# Tuning a nanobody against an IS110 transposase

Our target is an IS110 family transposase from Allobaculum.

Target sequence: MTIQIQKSVCAGLDVHKNNVYACVCCSVKDPKTNVDVLKLKSKKFRSNHTDLSEMCDWILEMTKKILKSQPHDPIDVYMESTGKYSTPVYNVCEEKKLIPHIVNPKHVRMITGQKTDQKDAAWIAELGINGLLRESYIPERRI

Starting nanobody, numbered sequentially along the chain: DVQLQASGGGSVQAGGSLRLSCVASQNLSDFNIVGWYRQVPGSQRERVALIFGGFPAYAGSVEGRFTISRDNAKNSIYLQMNNLKPEDSAVYYCRAGRRRFYWGQGTQVTVSS

Predicted complex (target, then binder):
């Protein structure tokens, strides 16, 4: 914990049966000021393999467009466990060299805690870029 | 446009305690995320503690010893540091925002063995 790299980019996904809402969140640093700015871009995709592959390409392209020459780590992609619908999305992300993470919906609600309806992809991305999402999900057989 | 003023640093023996304060120039309730970072010379600034929507989170190296809190009525963010170790010596910076994040100036914490 003595070395900490603040992430410059992550993505949040809101996975549904037929659609995935994606949000790329980039932290843009102004080297001349004491200000970091989060820039978010969102887009909707269908859940078929072709469109999910396009979603991953879009994440990569938007990251490059927003961060330009600013260096970044491999892109973490966060999604809540939605039963069977998240597995195909997870697999396509891995194929595209993104780093997918399935997070526990109870944990997201605990962090959100407040009376807010912000559970969309942008919210997930904001939580992820601030290091608040842990892939602490333990499958039933690994308790 | 937002100013954060950190204070409360100082010198202390190992095992001692310090309380850092950070006062914001704007209504702190407008910020989703408030936190403390620290930096030793030659290293990158590291996250120590933050609050997101009332949810506190800590670096593993300080969990159980440090407590972050906020007082929206006083526009203030606090870091209570107990059982301090020489490894905790650093310049401490507060940070606050939602999508634009502002940094305070540092306050030096020195823990001697």

Every structure and binding change here comes from a model's prediction, not from measurement.

## Round 1

We begin with F52->V/R98->S, and the calculation strongly disfavors it. The model cannot place this variant reliably. In the starting design, our first template, F52 of CDR2 lies against target I111, W123, L127 and L132, while R98 of CDR3 only grazes target L38. Valine is probably too small for that hydrophobic patch, though both mutations may contribute.

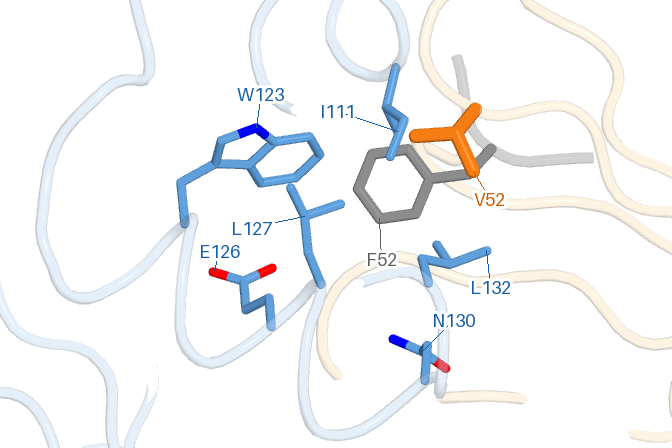
F52->V beside target I111, W123, L127 and L132, with the old side chain gray, the new one orange and the target blue. Each close-up shows one of several predicted models, with close polar atoms joined by dashes; the discussion ignores those that don't recur across predictions.

## Round 2

L50->R/R95->S/Y102->D is predicted to weaken binding sharply, again leaving no dependable complex. CDR2 puts a charge where L50 met target L132. CDR3 gives up the R95 salt bridge to target D36 and adds an acid where Y102 brushed target V35. Any of these could be costly.

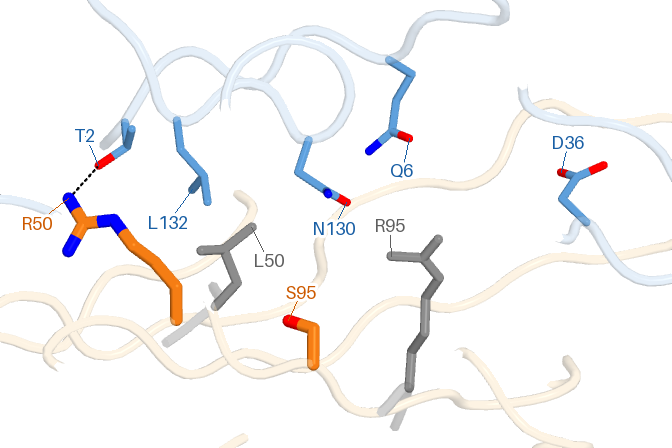
L50->R and R95->S with target D36, N130 and L132.

## Round 3

F55->Y/F101->Y is favored by the calculation and becomes the template. In CDR2, Y55 keeps the contacts with target M110 and I111. In CDR3, Y101 keeps the backbone pairing with target D36 and the contact with L38, and adds a hydrogen bond to target N130. Binder N32 and F52 also engage target E126. The new hydroxyl at 101 is a plausible cause, but both tyrosines arrive together.

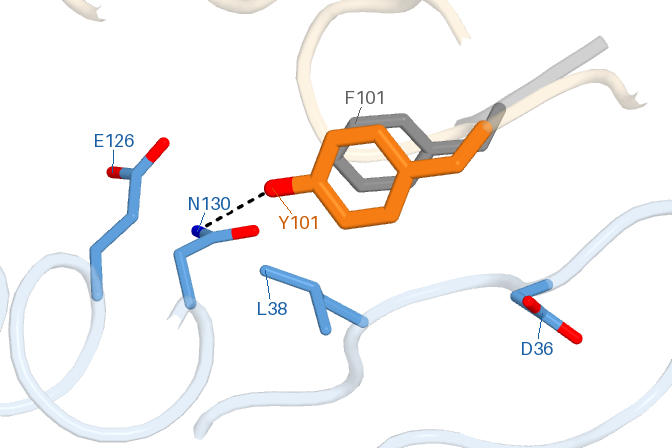
F101->Y among target D36, L38, E126 and N130.

## Round 4

With Y55->F/R99->G/Y101->L, predicted binding weakens greatly, and the model finds no convincing arrangement. In the template, CDR3's R99 pairs with the backbone of target L38, lies along L38 and L40, and forms a salt bridge with E126. Glycine removes that side chain and may loosen the strand, while leucine at 101 cannot hydrogen-bond to target N130.

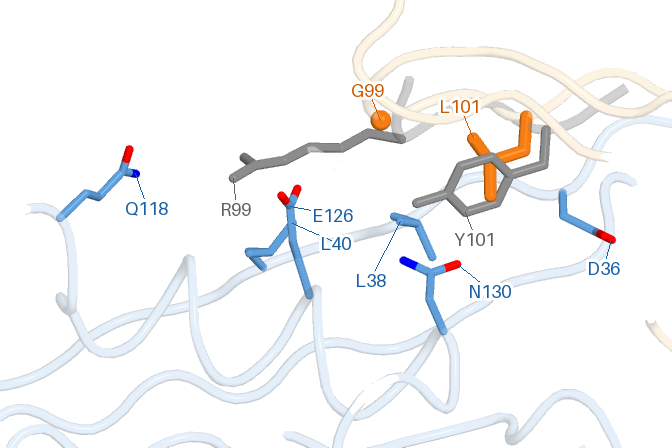
Y101->L and R99->G with target D36, L38, L40, E126 and N130.

## Round 5

The calculation disfavors G53->N/Y55->R/R99->F. F99 preserves the backbone pairing and the contacts with target L38 and L40, but loses the salt bridge to E126, which suggests the charge matters. In CDR2, R55 hydrogen-bonds to the target M110 backbone and still meets I111, while position 53 trades a glancing contact with target I111 for one with W123.

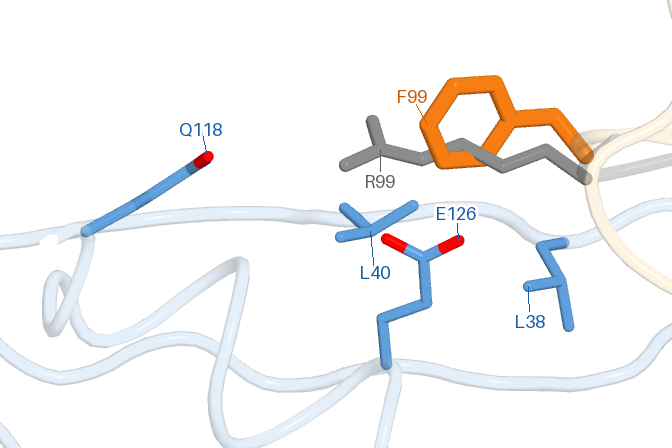
R99->F near target L38, L40 and E126.

## Round 6

L28->I/Y101->F is predicted to weaken binding. Position 28, in CDR1, has no lasting contact either way. Without its hydroxyl, F101 loses the bond to target N130, and binder N32 and F52 let go of target E126. Binder Y37 gains a hydrogen bond to target Q6, evidently not enough. This points toward the hydroxyl, though an indirect effect of I28 remains possible.

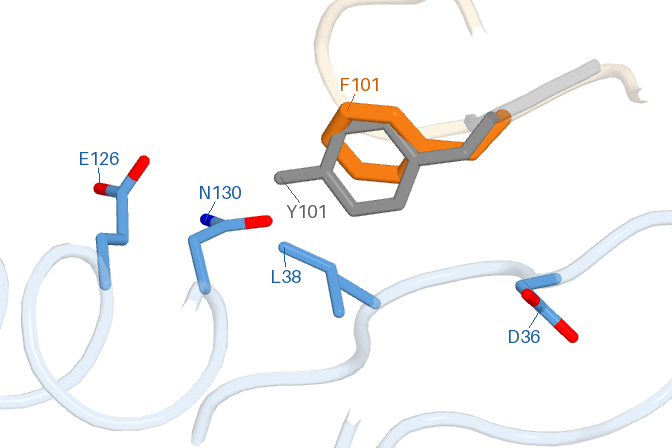
Y101->F among target D36, L38, E126 and N130.

## Round 7

Next comes Y55->F/Y101->M, which the calculation disfavors. F55 touches target M110 and I111 just as tyrosine does. M101 keeps only the backbone pairing with target D36, losing L38 and N130, and binder R99 loses its side-chain contact with L38 too. The ring at 101 may help organize its neighbors.

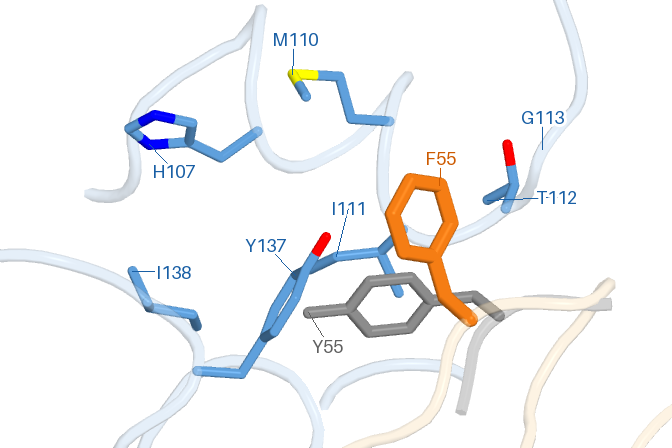
Y55->F beside target H107, M110, I111 and T112.

## Round 8

I33->L/A57->D is predicted to strengthen binding, so we carry both forward. In CDR1, L33 rests against target N130 as isoleucine did. In CDR2, where alanine hardly reached target L132, D57 contacts it and forms a salt bridge with R134. Framework R47 adds a hydrogen bond to the target G131 backbone. The charge pairing is an attractive explanation, though it is not tested alone.

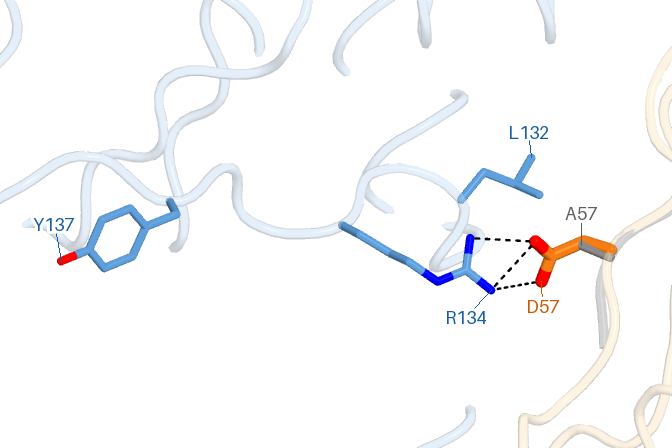
A57->D with target L132, R134 and Y137.

## Round 9

For G54->Y/Y101->M, the prediction is weaker binding. G54 of CDR2 skims target K115, but the tyrosine finds no stable partner. Methionine at 101 again loses target L38 and N130, and binder R99 sits less closely against target L38 and E126. A flexible chain seems a poor substitute for this ring.

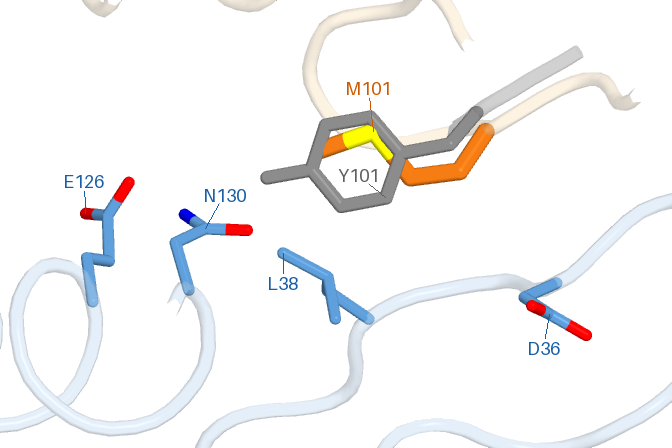
Y101->M among target D36, L38, E126 and N130.

## Round 10

L50->G/R95->K/Y102->H is disfavored by the calculation. Glycine abandons target L132. Lysine keeps the charge at 95 but not the salt bridge to target D36, and merely brushes Q6 and N130. H102 still meets target V35, and framework W103 gains backbone pairing with target N34. The losses at 50 and 95 are the likelier causes.

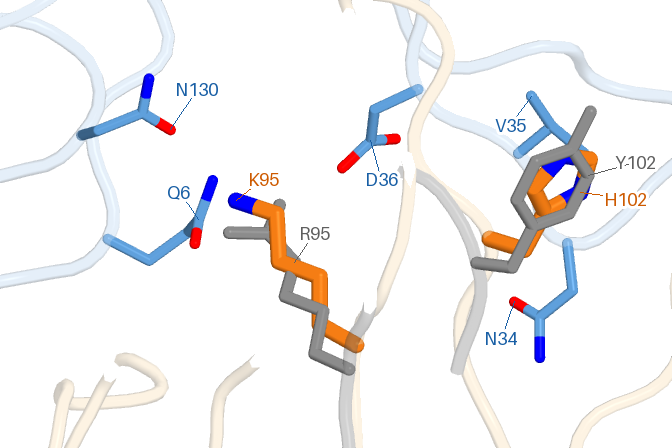
R95->K and Y102->H with target Q6, V35, D36 and N130.

## Round 11

L33->Q/D57->E/R99->M is predicted to weaken binding severely. Q33 gains a hydrogen bond to target N130, but binder Y101 loses its own, and W103 loses its bond to target D36. E57 misses target R134, and M99 holds target L38 and L40 but cannot pair with E126. Again, hydrophobic contact at 99 seems insufficient.

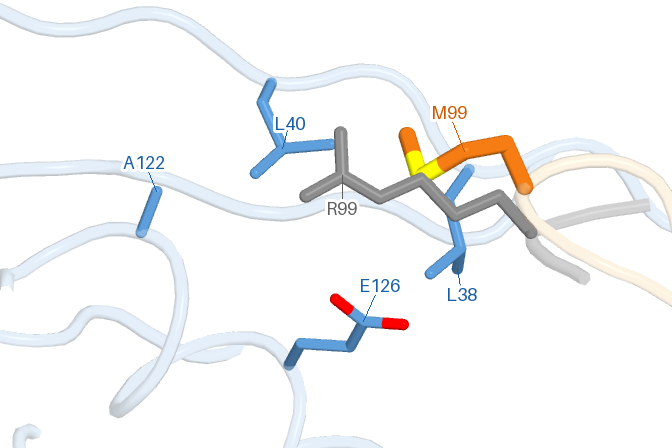
R99->M near target L38, L40, A122 and E126.

## Round 12

Now take L33->V/F52->L, which is disfavored by the calculation. Valine draws back from target N130. L52 reaches N130 and keeps target W123, L127 and L132, but both it and binder R99 lose close contact with target E126. A broad ring may fill this patch better than an aliphatic chain.

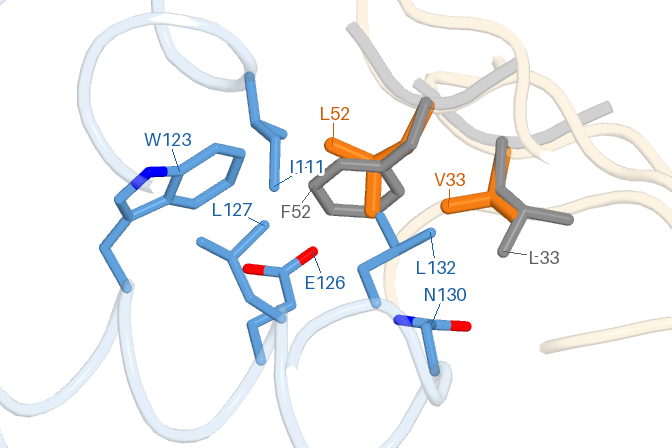
F52->L and L33->V with target W123, E126, L127, N130 and L132.

## Round 13

The calculation favors L33->S/G53->N/R100->V, and this is our new template. Position 53 exchanges a backbone bond to target K115 for hydrogen bonds to the backbone of I111 and T112, plus contact with W123. In CDR3, V100 keeps target V37 but leaves V35; valine generally suits a strand. S33 scarcely meets target N130, perhaps making room for binder F52 and R95, which now engage it as R95 leaves target D36. We cannot divide the credit.

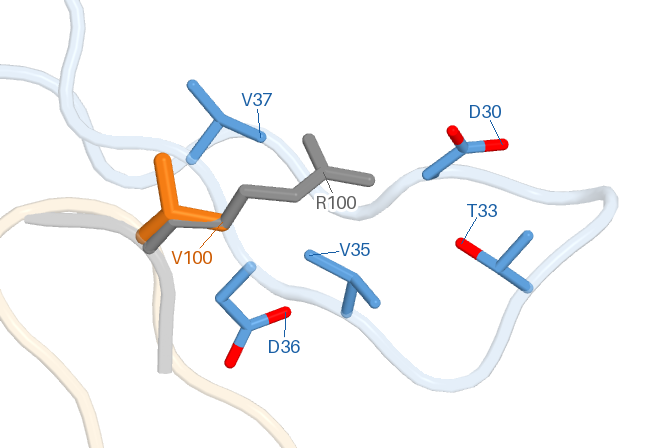
R100->V beside target V35, D36 and V37.

## Round 14

D57->N/Y102->L brings a large predicted weakening of binding. Neutral N57 keeps target L132 but loses the salt bridge to R134, and L102 only grazes target V35 and N34. Binder R47 and N53 lose bonds to the backbone of target N130 and T112, respectively, although Y55 gains contact with target T112 and G113. The damage appears spread across the interface.

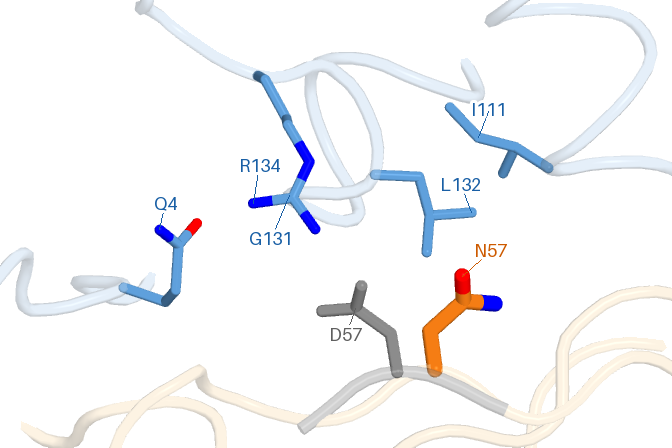
D57->N near target G131, L132 and R134.

## Round 15

L50->Q/D57->E/Y101->F is predicted to weaken binding. Q50 swaps target L132 for a hydrogen bond to the N130 backbone. E57 does reach target R134 this time, but also leaves L132. Binder residues 101 and 95 both lose their bonds to target N130. Uncovering L132 may cost more than the new polar contact returns.

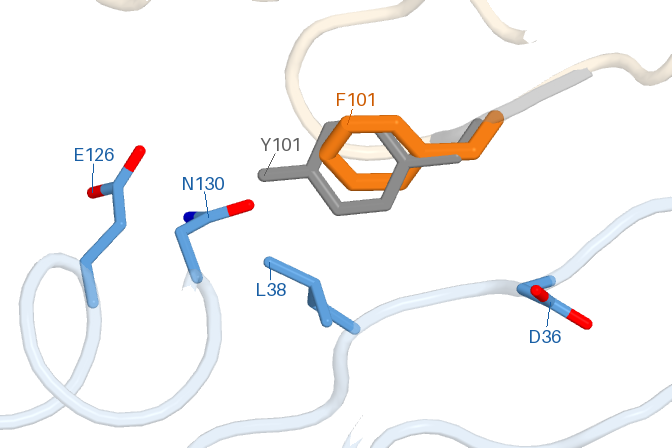
Y101->F with target D36, L38, E126 and N130.

## Round 16

Y55->F/D57->A leaves predicted binding essentially unchanged, so the template stays. F55 retains target M110 and I111 and adds M1. A57 gives up target R134 and L132 for M1 and I3, and binder R47 also meets I3. These contacts with the target's N-terminus may compensate. The salt bridge is therefore dispensable here, and its loss alone may not explain round 14.

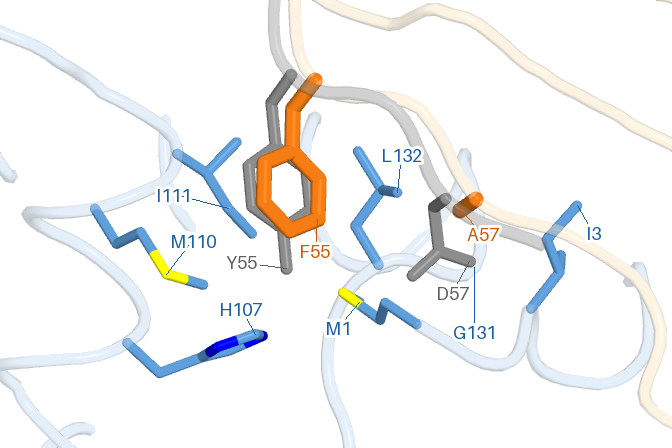
Y55->F and D57->A with target M1, I3, M110, I111 and L132.

## Round 17

N53->F/Y101->F is neither favored nor disfavored by the calculation, and we keep the template. F53 retains target W123 without the backbone bonds to I111 and T112, and F101 loses the bond to target N130. Binder R98 gains a salt bridge to target E126, which may offset those losses. So the hydroxyl at 101 is not always needed.

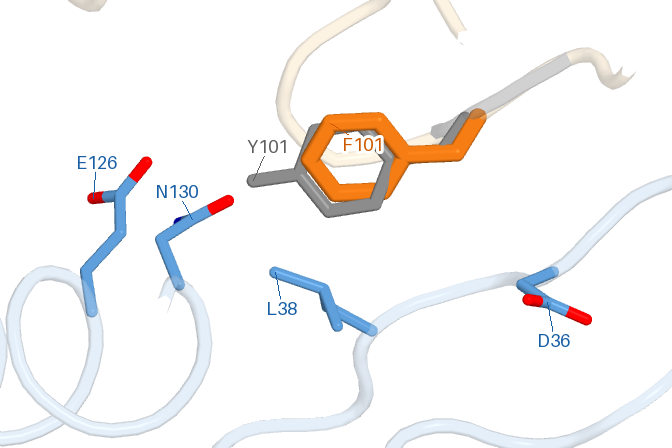
Y101->F beside target D36, L38, E126 and N130.

## What this target wants

The best design is the round 13 template, carrying I33->S/G53->N/F55->Y/A57->D/R100->V/F101->Y relative to the start. Its interface is modelled with confidence, and it is predicted to bind much more strongly.

Final sequence: DVQLQASGGGSVQAGGSLRLSCVASQNLSDFNSVGWYRQVPGSQRERVALIFNGYPDYAGSVEGRFTISRDNAKNSIYLQMNNLKPEDSAVYYCRAGRRVYYWGQGTQVTVSS

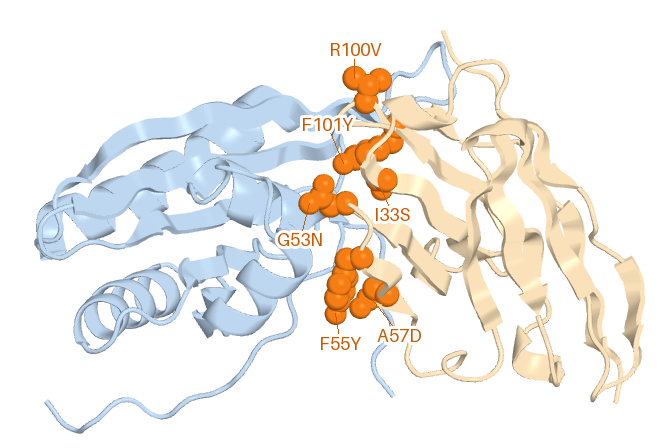
The final complex, with the target pale blue, the binder pale orange and side chains that differ from the start as orange spheres.

The predictions favor a CDR3 that pairs with the target strand at D36 and L38. They favor arginine at binder 99, whose long chain covers target L38 and L40 while its charge meets E126. At binder 101 they favor an aromatic ring, preferably tyrosine reaching target N130. Binder V100 and Y102 cover target V37 and V35, and R95 supplies a polar contact with N130.

In CDR2, they favor hydrophobic L50 against target L132 and aromatic F52 across W123, L127 and L132. Either tyrosine or phenylalanine at binder 55 suits target M110 and I111. Binder N53 and D57 offer polar partners for the target backbone and R134, though both can be replaced when other contacts form. A small serine is accommodated at binder 33. Framework R47 and W103 hold target Q4 and D36, but neither is varied here.

The calculation argues against removing the charge at 99, losing the ring at 52 or 101, putting glycine or a polar residue at 50, and replacing R95 or Y102. Since every mutation is tested alongside others, these preferences remain inferences from recurring patterns.